# Fitting a minibinder to the RuvB C-terminal domain

How does a small helical protein grip a surface that mixes oily side chains with exposed polar groups? Covering the oily parts is generally favorable, but any polar group that loses its water needs a new partner. That is the problem posed by this site on the Holliday junction DNA helicase RuvB C-terminal domain-containing protein from Hyphomicrobiales.

The target sequence: MDLIRLDRRYLLLIAETFLGGPVGIETIAAALSEPRDAIEDIVEPYLLQQGFIQRTARGRILTEKAWSHLGLAAPASTSIQKRTQLY

The starting minibinder, 68 residues long: SLEMLRKFIKAVLERVDEDDTEDLENGLRALHRNSQLKPKGSPVYQIADKAYKEYLKKKKAAEARKKQ

A model of the two together, with the target as the first chain:
Amino acid sequence: MDLIRLDRRYLLLIAETFLGGPVGIETIAAALSEPRDAIEDIVEPYLLQQGFIQRTARGRILTEKAWSHLGLAAPASTSIQKRTQLY
Amino acid sequence: SLEMLRKFIKAVLERVDEDDTEDLENGLRALHRNSQLKPKGSPVYQIADKAYKEYLKKKKAAEARKKQ
């Protein structure tokens, strides 16, 4: 398993499909087609240590560091509301 | 990617009649809600909208079988 590519796939999944979260571990594992244990025990500890994700009661969310790492702009309430109103 | 999206949807629809599916179901609801921010002609919108409708149909059928 290419752990570096799986880390990136994990972050991009949450960023692009789930708009930064929150999103649960079973959803993440299903979407990545990886065992939950591999995600929870191998991928997530590294991402937590690097400060890219947080585990919350509602699921995993991306931190601002993760958005910067990916080169993407995090959706915010004002940004999301403004984008919706302007188009 | 669309492939990851389709795999997730397949997993939810295959497991709708199992116990402890709340995380997957919440994920599908989040996908549906987020897809509404996309144009209706976009692949993400169409795939997510169709999946949510199919999920509701399968969930209703699964709940009816459990009431037997």

From the binder's first helix, M4 rests on target A31, and F8 on target T27 and A31. From its second, D23 and L24 meet the target around E26, while binder A30 and N34 meet the target stretch from T17 to L19.

Each trial compares one mutation with the template, the best design so far. All structures and outcomes here are computed predictions, not laboratory measurements.

## 1. L24->Q

Is L24->Q, in the binder's second helix, a gain or a loss for binding?

Result: A predicted loss, so the template stays.

Binder L24 lies against target E26, whose side chain has a nonpolar stem beneath its charge. With glutamine, the binder has no reliable placement on the target. Leucine may suit that stem better than a polar amide does.

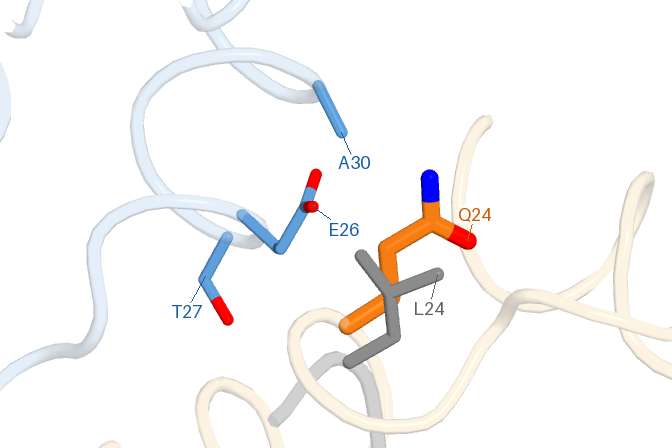
L24->Q near target E26, T27 and A30, with the old side chain gray, the new one orange and target residues blue. The close-ups each come from a single predicted structure, whose polar contacts are dashed; a bond that most other predictions lack is treated as absent in the text.

## 2. L5->I

What is L5->I, in the first helix, likely to do to binding?

Result: Enhance it greatly, according to the prediction. This variant becomes the template.

Leucine only grazes target T17, whereas isoleucine settles against it, and binder M4 gains contact with target L13. The two side chains are equal in size, but isoleucine branches closer to the backbone, which seems to put its bulk where the threonine can meet it.

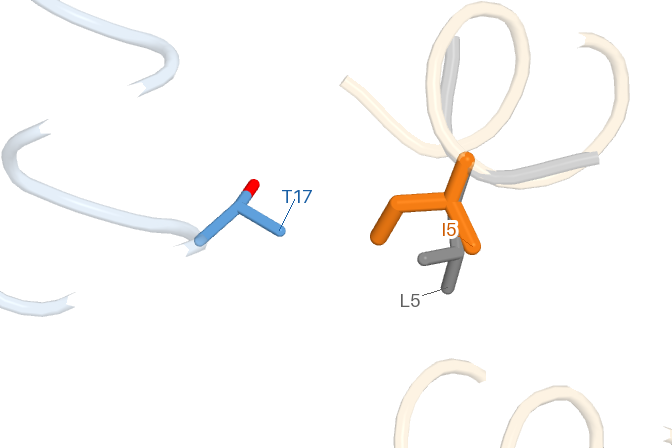
L5->I beside target T17.

## 3. I5->S

Does I5->S, at the same position, compromise binding?

Result: Yes, predicted binding is severely compromised. I5 stays.

Serine keeps only a glancing contact with target T17, probably being too small and polar to replace isoleucine's packing. Binder K7 also ends up near target R9, a pairing of positive charges that may add to the cost.

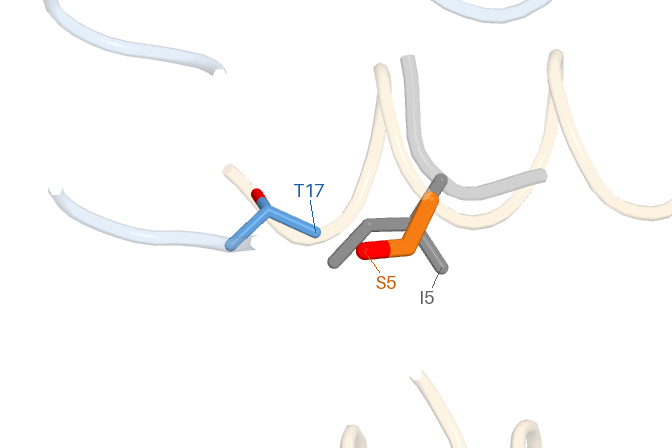
I5->S beside target T17.

## 4. A11->L

Is the first-helix variant A11->L a stronger binder than the template?

Result: No, it is predicted to be weaker. A11 stays.

Alanine brushes target A30, but leucine finds no lasting partner and the binder shifts. Binder S1 and M4 now reach target E16, and binder F8 trades target T27 for T17. Binder M4 loses target L13, and binder D23 loses its packing against target G24. The original arrangement may lack room for leucine.

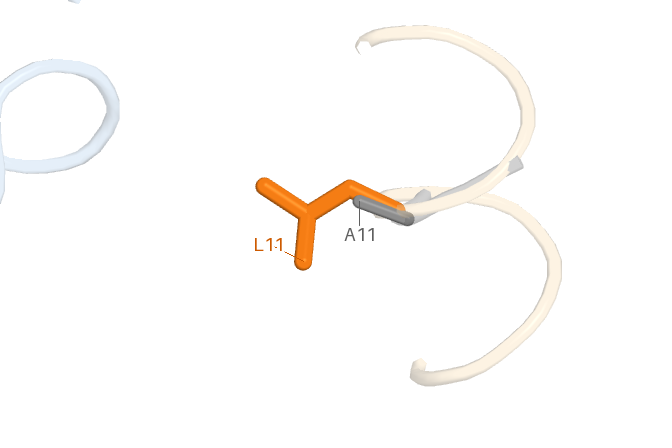
A11->L, with the old binder laid onto the new pose and no target residue close enough to draw.

## 5. R33->N

Say we put R33->N into the second helix: gain, loss or no real change?

Result: A computed loss. The template keeps R33.

Arginine makes only marginal contact with target I80, and asparagine has no consistent contact at all. So small a difference explains little. Asparagine's lower preference for helices may contribute.

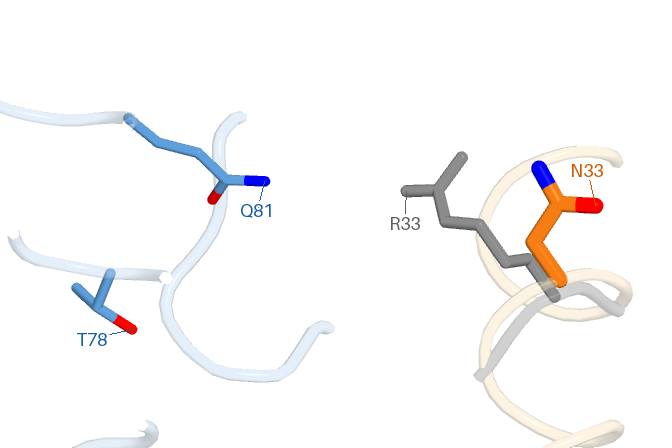
R33->N with target T78 and Q81.

## 6. N34->V

Which binds more strongly, the second-helix variant N34->V or the template?

Result: The template, by a wide predicted margin.

Binder N34 hydrogen-bonds to the backbone of target T17 while leaning on target L19. Valine preserves the L19 contact, but its side chain cannot form hydrogen bonds. This suggests that packing alone is not enough here.

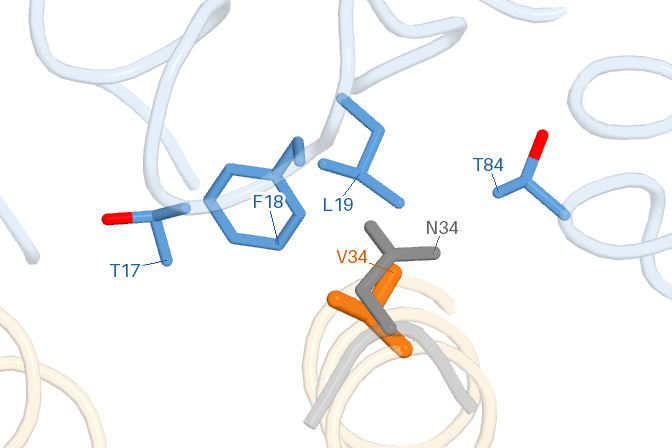
N34->V among target T17, F18, L19 and T84.

## 7. D23->V

Would D23->V, in the second helix, count as a gain or a loss?

Result: A large predicted loss. D23 stays.

Binder D23 nestles against target G24 and E26 and hydrogen-bonds to the backbone of target I25, E26 and T27, as well as to the T27 side chain. These residues begin a helix, where free backbone NH groups welcome a negative charge. Valine cannot cap a helix this way, which probably explains why no dependable binding pose emerges.

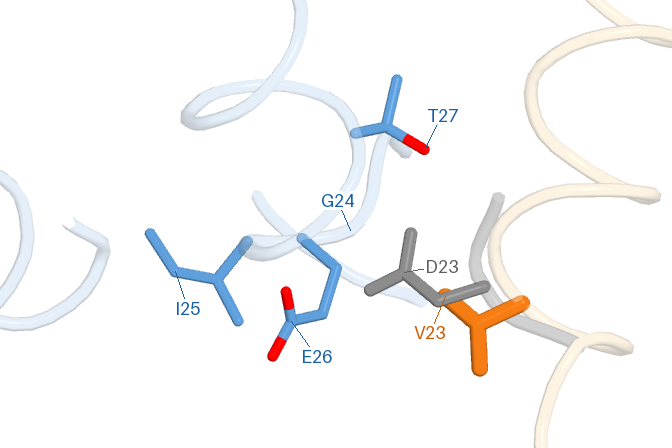
D23->V laid onto the earlier design's pose, with target G24, I25, E26 and T27.

## 8. R33->P

What should we expect R33->P to do to binding?

Result: Diminish it sharply, in the prediction. R33 again stays.

Arginine's light touch on target I80 gives way to a complex of uncertain geometry. Proline lacks the backbone NH that a helix needs, so it may distort the binder right beside N34. A cost to the helix would also fit the milder setback with asparagine.

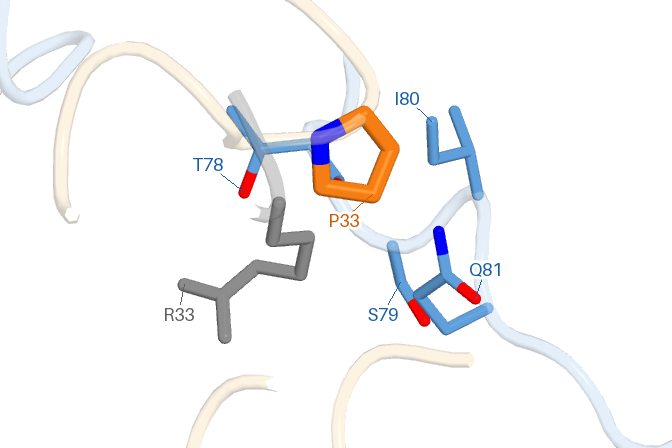
R33->P laid onto the earlier design's pose, with target T78, S79, I80 and Q81.

## 9. N34->D

Is binding compromised by N34->D?

Result: Yes, modelled binding is far weaker. The template is unchanged.

The binder adopts a different pose. Instead of meeting target T17 and L19, residue 34 sits against target V23 and T27, hydrogen-bonding to T27 and the backbone of target G24. Aspartate resembles asparagine in shape but is charged and lacks its side-chain hydrogen-bond donor, which the T17 backbone plausibly requires.

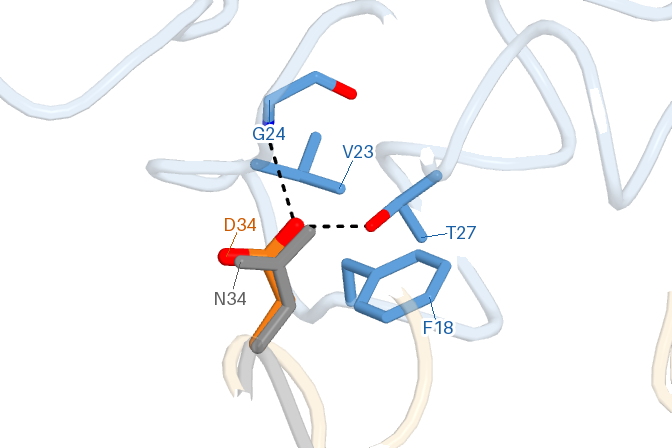
N34->D, with the old binder laid onto the new pose, near target F18, V23, G24 and T27.

## 10. K7->W

Does K7->W, in the first helix, make a stronger binder than the template?

Result: No, it is predicted to be much weaker and is set aside.

Lysine skims target A30 and S33. Tryptophan skims these and target A31 without settling against any of them. The contacts do not explain a drop this large, though a bulky ring may be hard to accommodate here.

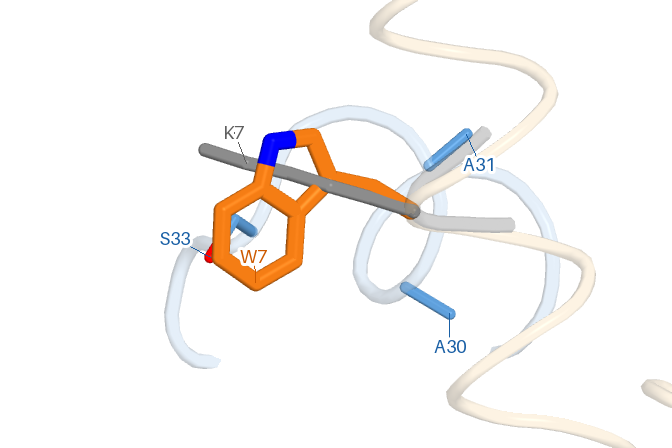
K7->W near target A30, A31 and S33.

## 11. L37->A

Suppose the second helix carries L37->A: gain, loss or no real change?

Result: A large loss in computed binding. L37 stays.

Leucine only just reaches target L19, and alanine makes no stable contact. That faint touch hardly accounts for the outcome. Leucine might shelter the nearby hydrogen bond made by binder N34, or support the binder's own fold.

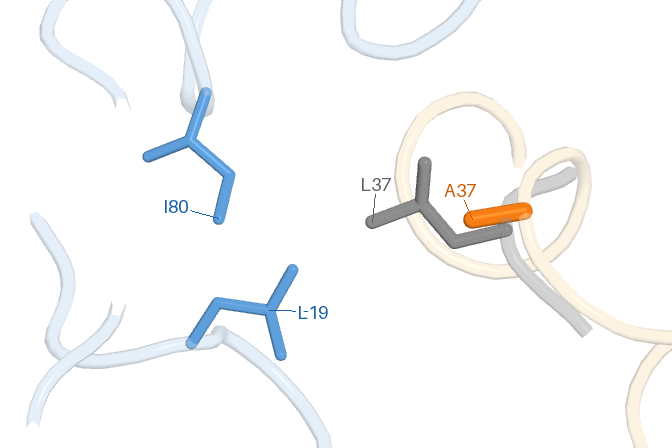
L37->A with target L19 and I80.

## 12. N34->L

Rank N34->L against the template: which holds the target more strongly?

Result: The template is predicted to bind far more strongly, and is kept.

Leucine lies against target F18 as well as L19, but gives up the hydrogen bond to target T17. Binder D23 also loses its bond to the target T27 backbone. As with valine and aspartate, the likeliest problem is the missing amide, and extra oily contact does not compensate.

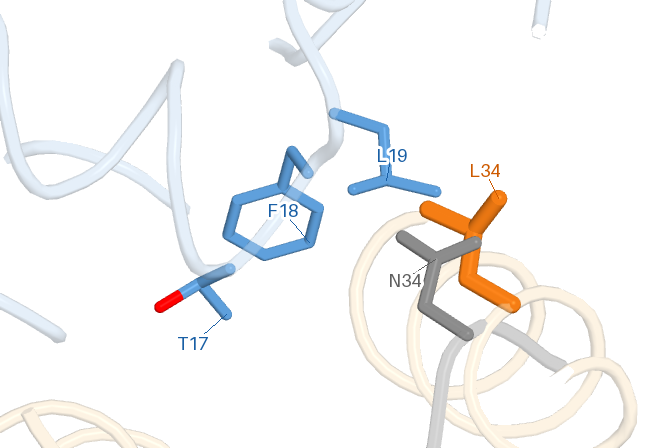
N34->L beside target T17, F18 and L19.

## 13. G27->S

Is G27->S, in the second helix, a gain or a loss?

Result: A heavy predicted loss. G27 stays.

Binder G27 lightly touches target F18 and T27, one helical turn from binder D23. With serine, the binder cannot be placed with confidence. Glycine may allow a close approach that even a small side chain obstructs.

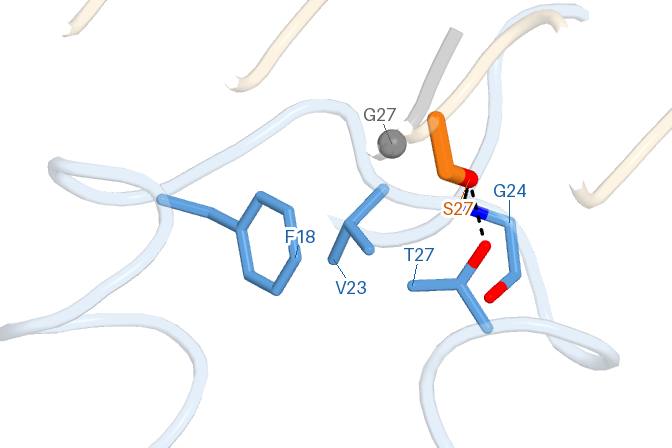
G27->S with target F18, V23, G24 and T27.

## 14. K7->N

What is K7->N, in the first helix, likely to do to binding?

Result: It is expected to enhance it. N7 joins I5 in the template.

Where lysine merely brushes target A30 and S33, asparagine forms a hydrogen bond to S33, a loop residue. A short polar side chain appears to fit this spot better than either long, flexible lysine or bulky tryptophan.

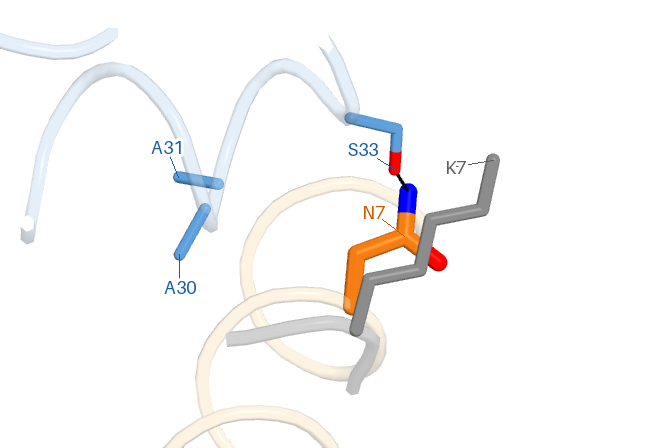
K7->N near target A30, A31 and S33.

## 15. F8->L

Does F8->L, in the first helix, compromise binding?

Result: It doesn't; it strengthens predicted binding. L8 enters the template.

Leucine rests on target T27 and A31, just as phenylalanine does. The difference appears next door, where binder N7 switches its hydrogen bond from target S33 to the backbone of target A31. The smaller side chain may let the helix seat more comfortably, though the contacts leave the cause open.

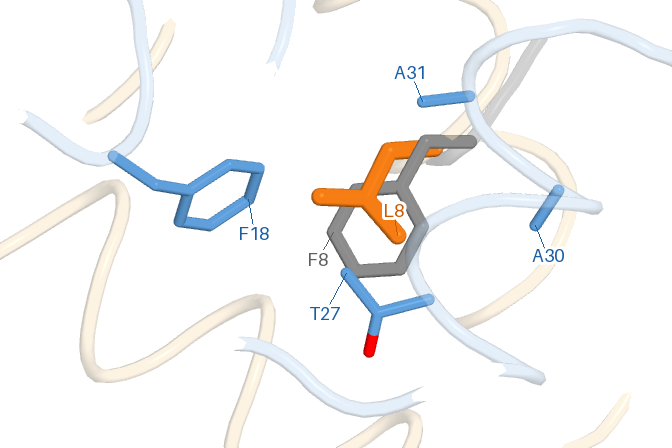
F8->L among target F18, T27, A30 and A31.

## 16. H32->Y

Is the second-helix variant H32->Y a stronger binder than the template?

Result: No, the two are predicted to be about equivalent. H32 stays.

Neither histidine nor tyrosine keeps up any contact with the target, so exchanging one ring for another probably leaves the interface undisturbed.

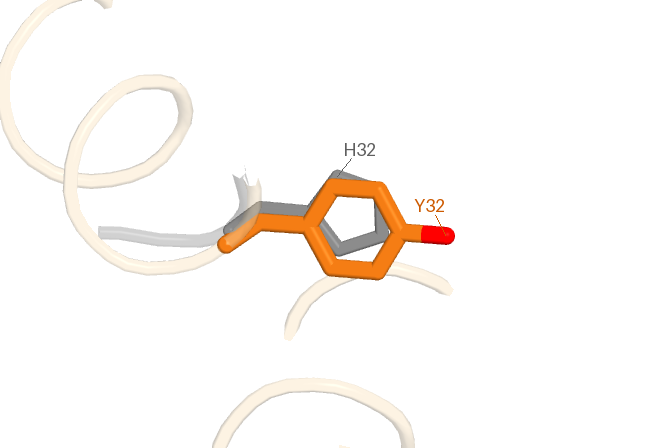
H32->Y, with no target residue close enough to draw.

## What this target wants

The best design overall carries L5->I, K7->N and F8->L. It is predicted to bind far better than the start, and its interface is modelled with confidence.

Its sequence: SLEMIRNLIKAVLERVDEDDTEDLENGLRALHRNSQLKPKGSPVYQIADKAYKEYLKKKKAAEARKKQ

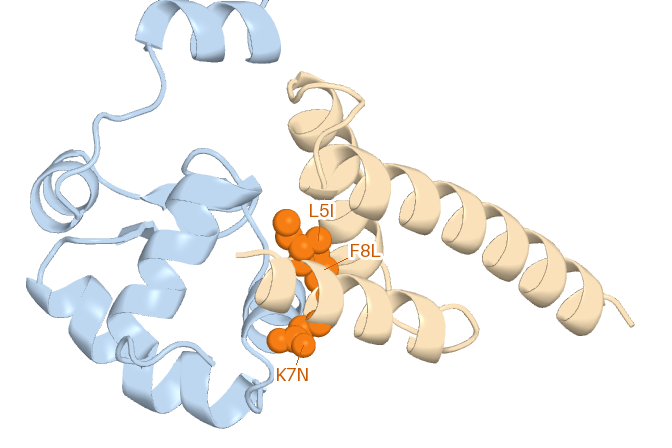
The whole final complex, with the target pale blue, the binder pale orange and side chains that differ from the start as orange spheres.

The predictions favor polar anchors on the binder's second helix that engage the target's backbone: aspartate at 23 to cap the target helix beginning at I25, and asparagine at 34 for target T17. Around them, binder L24 lies against target E26 and binder A30 against target F18. Glycine at 27, arginine at 33 and leucine at 37 are also preferred, despite their faint contacts.

On the first helix, the predictions favor medium-sized aliphatic side chains, with isoleucine at 5 against target T17 and leucine at 8 against target T27 and A31, alongside a short amide at 7. Binder M4 covers target L13 and A31. The final model also shows a salt bridge from binder R15 to target E26, and binder E3 near the like-charged target D2, though no trial tests either pairing.

What the predictions discourage is replacing either anchor with a hydrophobic residue, or putting aspartate at binder position 34, serine at 5 or 27, glutamine at 24, added bulk at 7 or 11, or a poor helix former at 33. They favor keeping the target's backbone paired and fitting modest oily side chains around those bonds.